The target is an SH3b domain-containing protein from Pseudomonadota.

Target sequence: MRAAVAGFMVAAALGASAAEAQRRQVPYWVSIAAREALMRTGPGTNYPATWKYVRPGLPLRVIQVHEDWRRVEDPEGERGWVKGILLSEQRTAIVVGQTGELHAKADGGSRLEWRVAPGVIGKVDKCGGGWCRFDVKGRRGYIETRSLWGVAQDEAVD

Starting minibinder: METKAERLVRILREAMEDQKDSEGAEEELDRIFAKLKAEIDDPEDLRILLQAVDELRAEIRAKKAQ

A model of the two together, with the target as the first chain:
């Protein structure tokens, strides 16, 4: 009886609404798509800029949404507002701490393929169990998630 | 009340204001257009957005010609 009897609207609408609601919940991860992006003190072009990012692919964590603006946190802990159109849902991460090791499999005993310096940005997918597949300009392998900023520790990423 | 076409043009123009002096401004224009185009079902809204793109491209090129 939970399904409405008033025709067919309930099933289709509920499915679409659930997916949209899920995508709008903060926090979530994005990356910079633009060659340059300003971080501002507020959600509008009338607020002064505090930072200029010149690094496409930099991972950011969205912590608030206001119209066309996103309040984000960067890898250094800086917070501010960026125009949403300058951001991408493409998942990336940045190597933090020590030199990262990219392995053939999501297993520390598998062959080491690459070493990557802290500060290197790559695309991530196939995250789970404390590992992510990490791709730096076509060089790819599995890296432990603890070596990355841009992925929550136990997050599954397809 | 802002129409969908007006909103998309505003977003485009505001984004390009911050990008207009950067190297690769035309490439950025094309990237933003592609994202905004994905929100369009109505051919008239597409025509309106394309006109704004053409105007911005001309502005970018006029600056490079100095």

All structures and binding outcomes here came from computation, not from experiments.

The first design, I11T+D18E, was predicted to be tolerated. In binder helix 1, I11 had rested against target D68 and I85, which the smaller threonine only grazed. E18 kept the contact with target L38 and the salt bridge to R40, while the bridge to K83 passed to binder E14. Binder R7 lost its pairing with target D68. With no net gain, the starting sequence remained the reference.

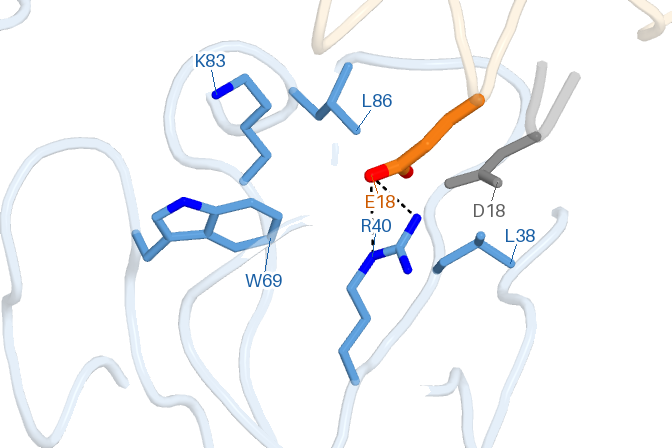
D18E near target L38, R40 and K83, with the old side chain gray, the new one orange and target residues blue. Dashes in these pictures mark polar contacts in a single prediction; the discussion ignores those that don't recur across predictions.

G24H+R31M was predicted to be advantageous. The binder's loop glycine had hardly reached target R35, whereas histidine lay against it and formed a hydrogen bond. In helix 2, methionine extended R31's contact with target A33 to A34, plausibly a good match for those small nonpolar residues. Binder I32 also reached target L86. Either change could have driven the gain, and both entered the new reference.

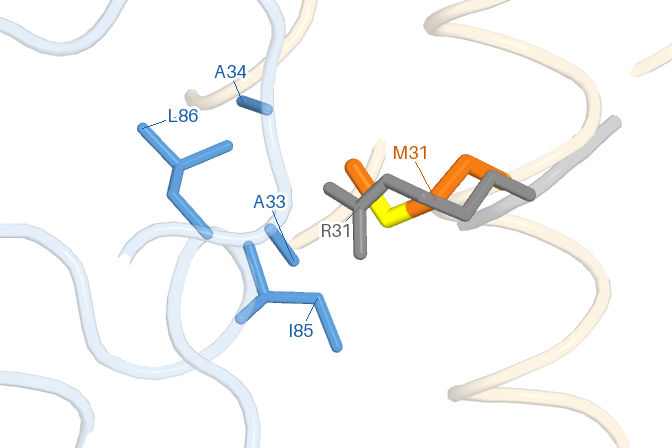
R31M with target A33, A34, I85 and L86.

Next came L36M, which was predicted to be tolerated. Leucine and methionine at this helix 2 position both leaned on target I85, so either hydrophobic side chain seemed adequate. The reference kept leucine.

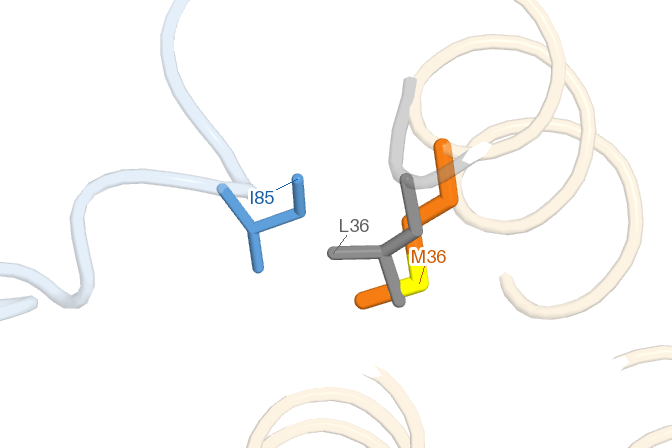
L36M beside target I85.

For E14A+K35E, the prediction was severely damaging, with no reliable bound structure. Binder E14 had only brushed target T45 and K83, while binder K35 had lain against target I85 and hydrogen-bonded to the L87 backbone. Glutamate cannot donate such a bond, a possible explanation, although K35E was not tested alone.

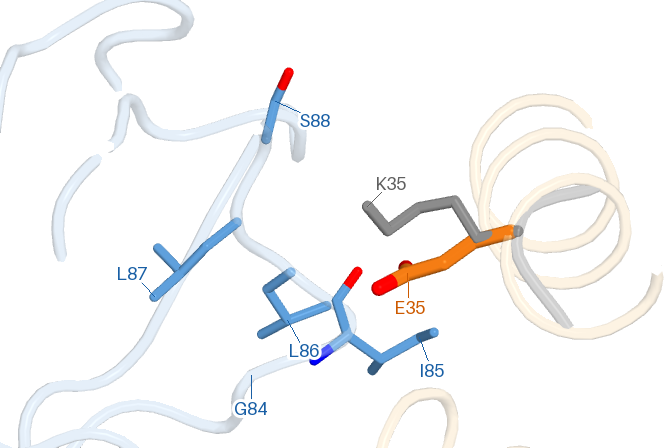
K35E laid onto the earlier pose, near target I85, L87 and S88.

R7Y was predicted to be tolerated. In binder helix 1, a salt bridge to target D68 became a tyrosine hydrogen bond, suggesting that a neutral donor could serve here. Binder S22 gained a hydrogen bond to target E36, but binder E14 came close to the like-charged D68. The reference stayed as it was.

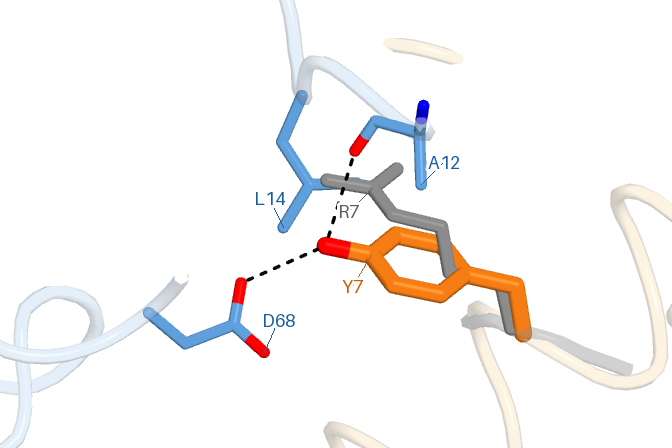
R7Y near target D68, with the old binder laid onto the new pose.

The pair R10Y+K35W was predicted to be highly damaging, and the binder could not be placed with confidence. Tyrosine removed the charge that binder R10 had paired with target D68. Tryptophan put a rigid ring where binder K35 had reached past target I85 to the L87 backbone. Either loss could have mattered.

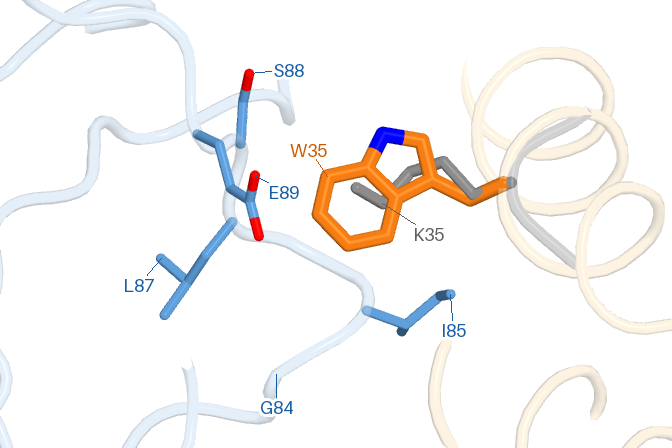
K35W laid onto the earlier pose, near target I85, L87 and S88.

E14L+E27N was likewise predicted to be very damaging, leaving the binding mode unresolved. Binder E27, in helix 2, had formed a salt bridge with target R35, which neutral asparagine could not reproduce. Binder E14's light contacts offered little explanation, though both changes removed negative charge near basic target residues.

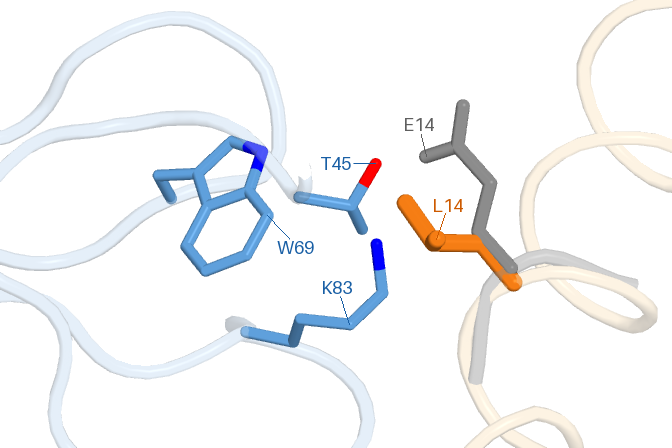
E14L laid onto the earlier pose, near target T45, W69 and K83.

With A15E+H24E, the predicted effect was strongly damaging, and no dependable complex emerged. Binder A15 had sat just within reach of target K83, I85 and L86, where a larger, charged group may have fitted poorly. The other glutamate removed the histidine ring from target R35, and its opposite charge to that arginine did not rescue the design.

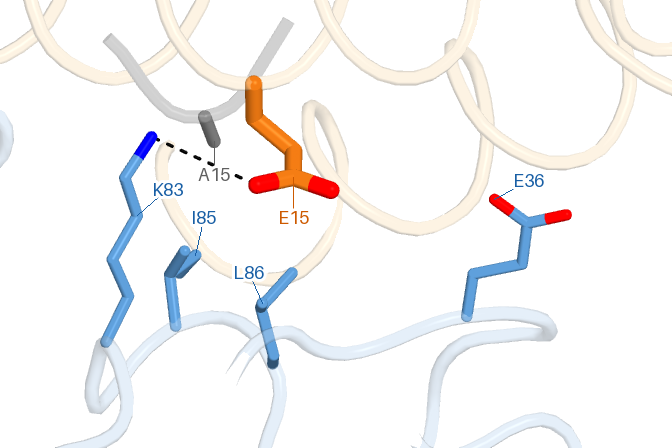
A15E with target E36, K83, I85 and L86.

H24G+E28S was predicted to be damaging. Glycine gave up the histidine's hydrogen bond and close contact with target R35. Binder E28, in helix 2, had touched target A34 and R35 and bonded to the backbone of R35 and E36, but serine scarcely reached R35. Shrinking both side chains probably left this stretch of the target poorly covered.

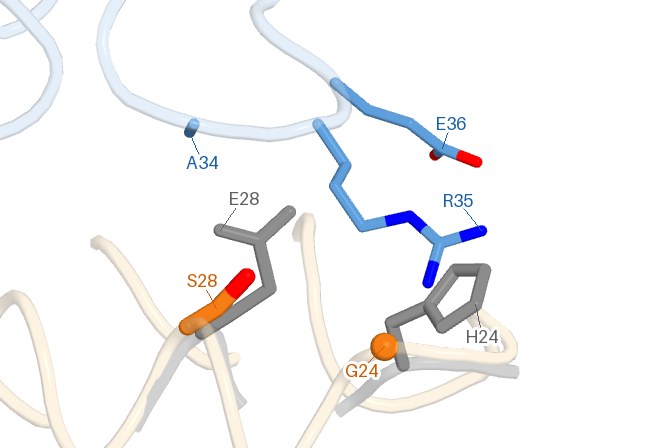
E28S and H24G beside target A34, R35 and E36.

E14M+D18E came out as severely damaging in the prediction, without a credible docked arrangement. Binder D18 had touched target L38 and paired with R40. Because D18E had been tolerated in the first design, suspicion fell on E14M, perhaps because E14 could no longer take up target K83. The backgrounds differed, however, so this remained an inference.

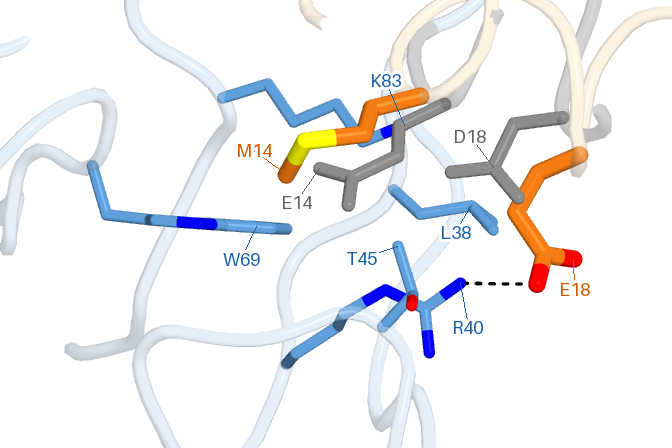
D18E and E14M with target L38, R40, T45 and K83.

The combination E27N+E28K was predicted to be highly damaging and yielded no trustworthy placement. It removed the acid that had paired with target R35 and replaced its backbone-bonding neighbor with lysine. Positive charge so near that arginine may have been repelled.

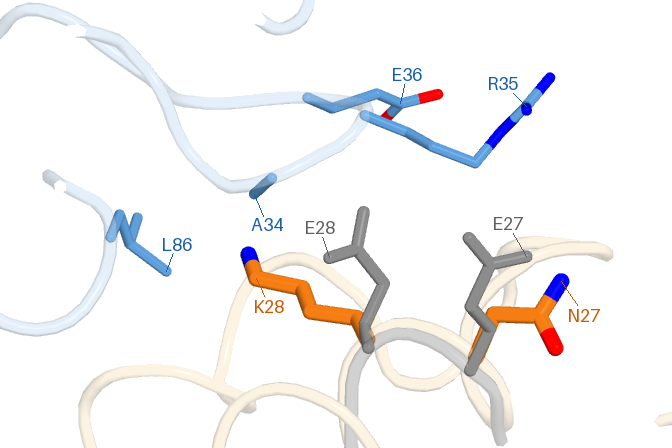
E28K and E27N near target A34, R35 and E36.

E27Q+E28I was predicted to be damaging. Binder Q27 reduced the salt bridge with target R35 to a hydrogen bond. Binder I28 still touched R35 but lost the A34 contact and the backbone bonds. New contacts from binder S22 to target E36 and binder I32 to target I85 apparently did not compensate.

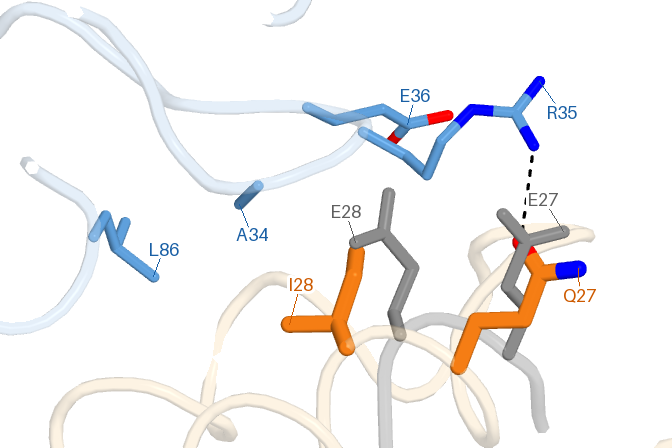
E28I and E27Q near target A34, R35 and E36.

On its own, Q19F was predicted to be advantageous. The helix 1 glutamine had hydrogen-bonded to the backbone of target E36, while phenylalanine nestled against E36 and L86. Covering that leucine with a nonpolar ring was presumably worth more than the lost bond. Binder S22 also bonded to target E36, and binder E27 settled against target R35. This design became the reference.

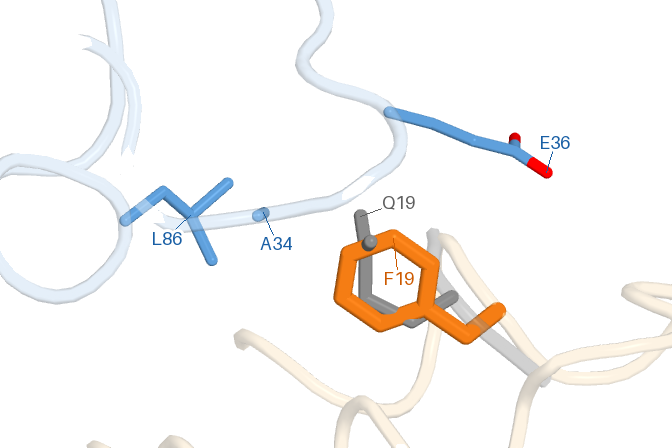
Q19F with target A34, E36 and L86.

A15R+E28R was predicted to be very damaging, with the complex too uncertain to interpret. A long cation replaced the small binder A15 beside target I85, and another replaced binder E28 beside target R35. Crowding and charge repulsion were both plausible causes.

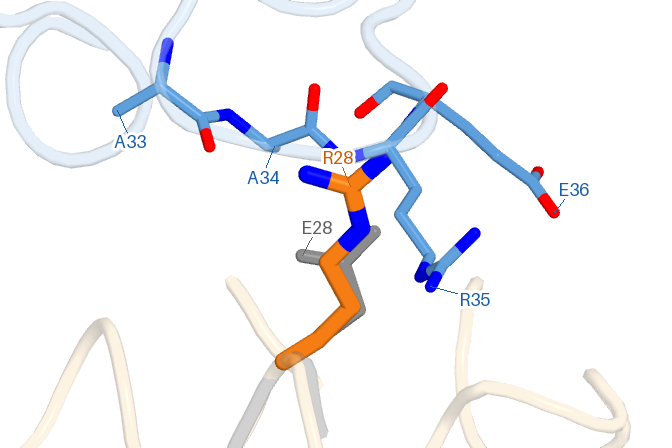
E28R laid onto the earlier pose, near target A34, R35 and E36.

For L8F+E28I, the predicted result was advantageous. Binder position 8, in helix 1, had no consistent target contact before or after. I28 traded glutamate's backbone bonds and contacts with target A34 and R35 for contact with E36. Binder H24 also reached target E36, and binder M31 reached target L86. Unlike the earlier E28I design, this one retained E27 and carried F19 and F8, so isoleucine's value may have depended on its surroundings. Neither change could be credited alone, and both joined the reference.

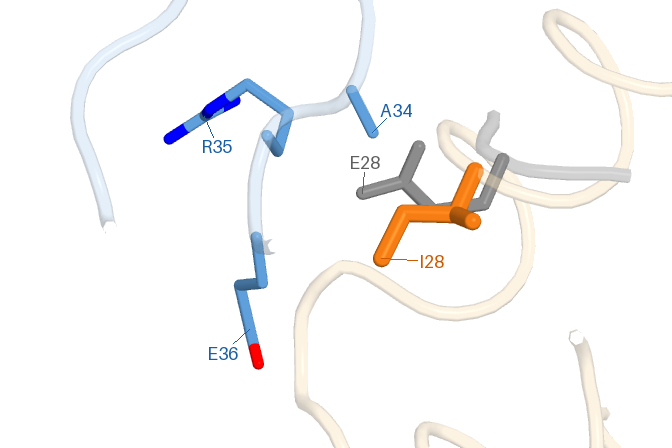
E28I beside target A34, R35 and E36.

The prediction for R10K+F19R was severely damaging, and no convincing bound model remained. Lysine preserved the charge with which binder R10 had engaged target D68. Arginine, however, replaced the ring covering target E36, A37 and L86 with a charged group. That made F19R the likelier cause, though it was not isolated.

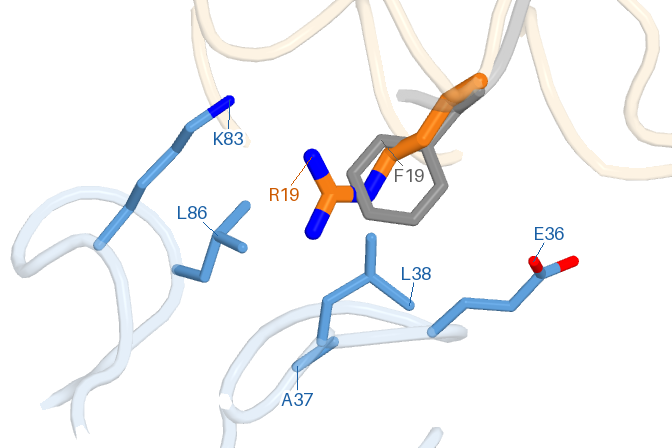
F19R laid onto the earlier pose, near target E36, A37 and L86.

I11R was predicted to be damaging. Binder I11 had fitted against target D68 and I85, but arginine only skimmed I85 and formed no salt bridge with D68. Binder R10 lost its own bridge to that aspartate too. Given the earlier tolerance of threonine alongside D18E, this position seemed to prefer a compact, uncharged side chain.

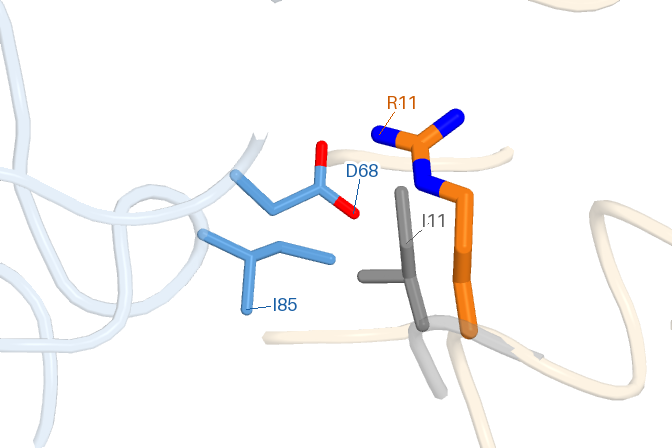
I11R with target D68 and I85.

A15W+K35F was predicted to be strongly damaging, with no well-defined binding geometry. Tryptophan added considerable bulk where binder A15 had just reached target K83 and I85. Phenylalanine had no side-chain donor to replace binder K35's bond to the target L87 backbone. Either could have disrupted the fit around I85.

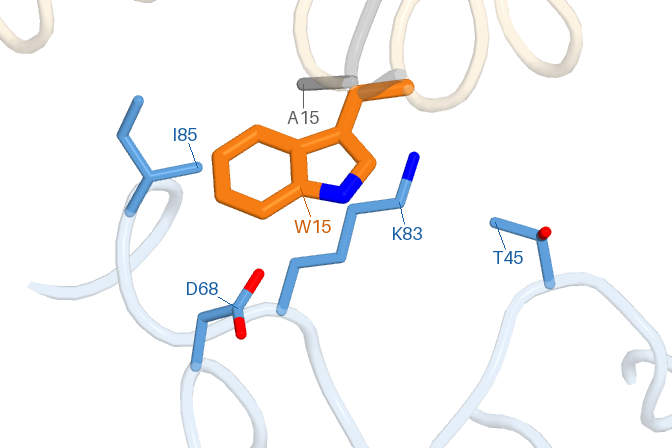
A15W with target T45, D68, K83 and I85.

The best design was therefore the reference carrying L8F+Q19F+G24H+E28I+R31M. Its predicted binding was far better than the start's, and its interface was modelled with confidence.

Final sequence: METKAERFVRILREAMEDFKDSEHAEEILDMIFAKLKAEIDDPEDLRILLQAVDELRAEIRAKKAQ

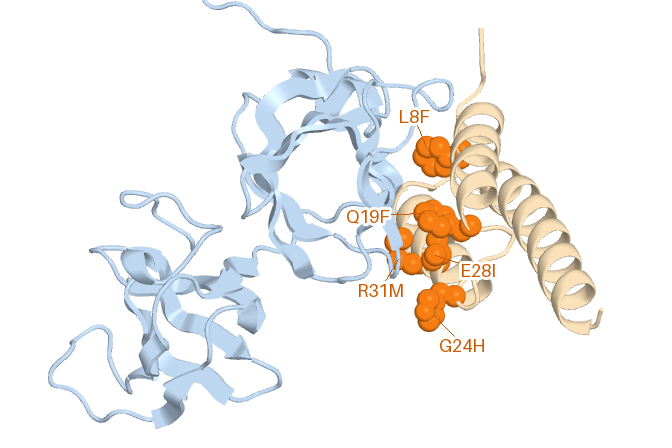
The final complex, with the target pale blue, the binder pale orange and side chains that differ from the start as orange spheres.

Overall, the predictions favored nonpolar coverage of target I85, L86 and the nearby alanines, supplied by binder I11, F19, M31, I32 and leucine or methionine at 36. The clearest single gain came from the aromatic ring at 19. Along target R35 and E36, they favored binder H24 and an acidic E27, with S22 hydrogen-bonding and I28 fitting in the final context.

Around that patch, the favored pattern was complementary polar chemistry: an acid at binder 18 for target R40 and K83, binder R10 and a donor at 7 for target D68, and binder K35 for the target L87 backbone. The predictions argued against arginine at binder 11 and, less directly, against enlarging A15, putting positive charge at 19 or 28, or replacing E14, H24, E27 or K35. Those latter warnings all came from paired changes, so individual blame remained uncertain.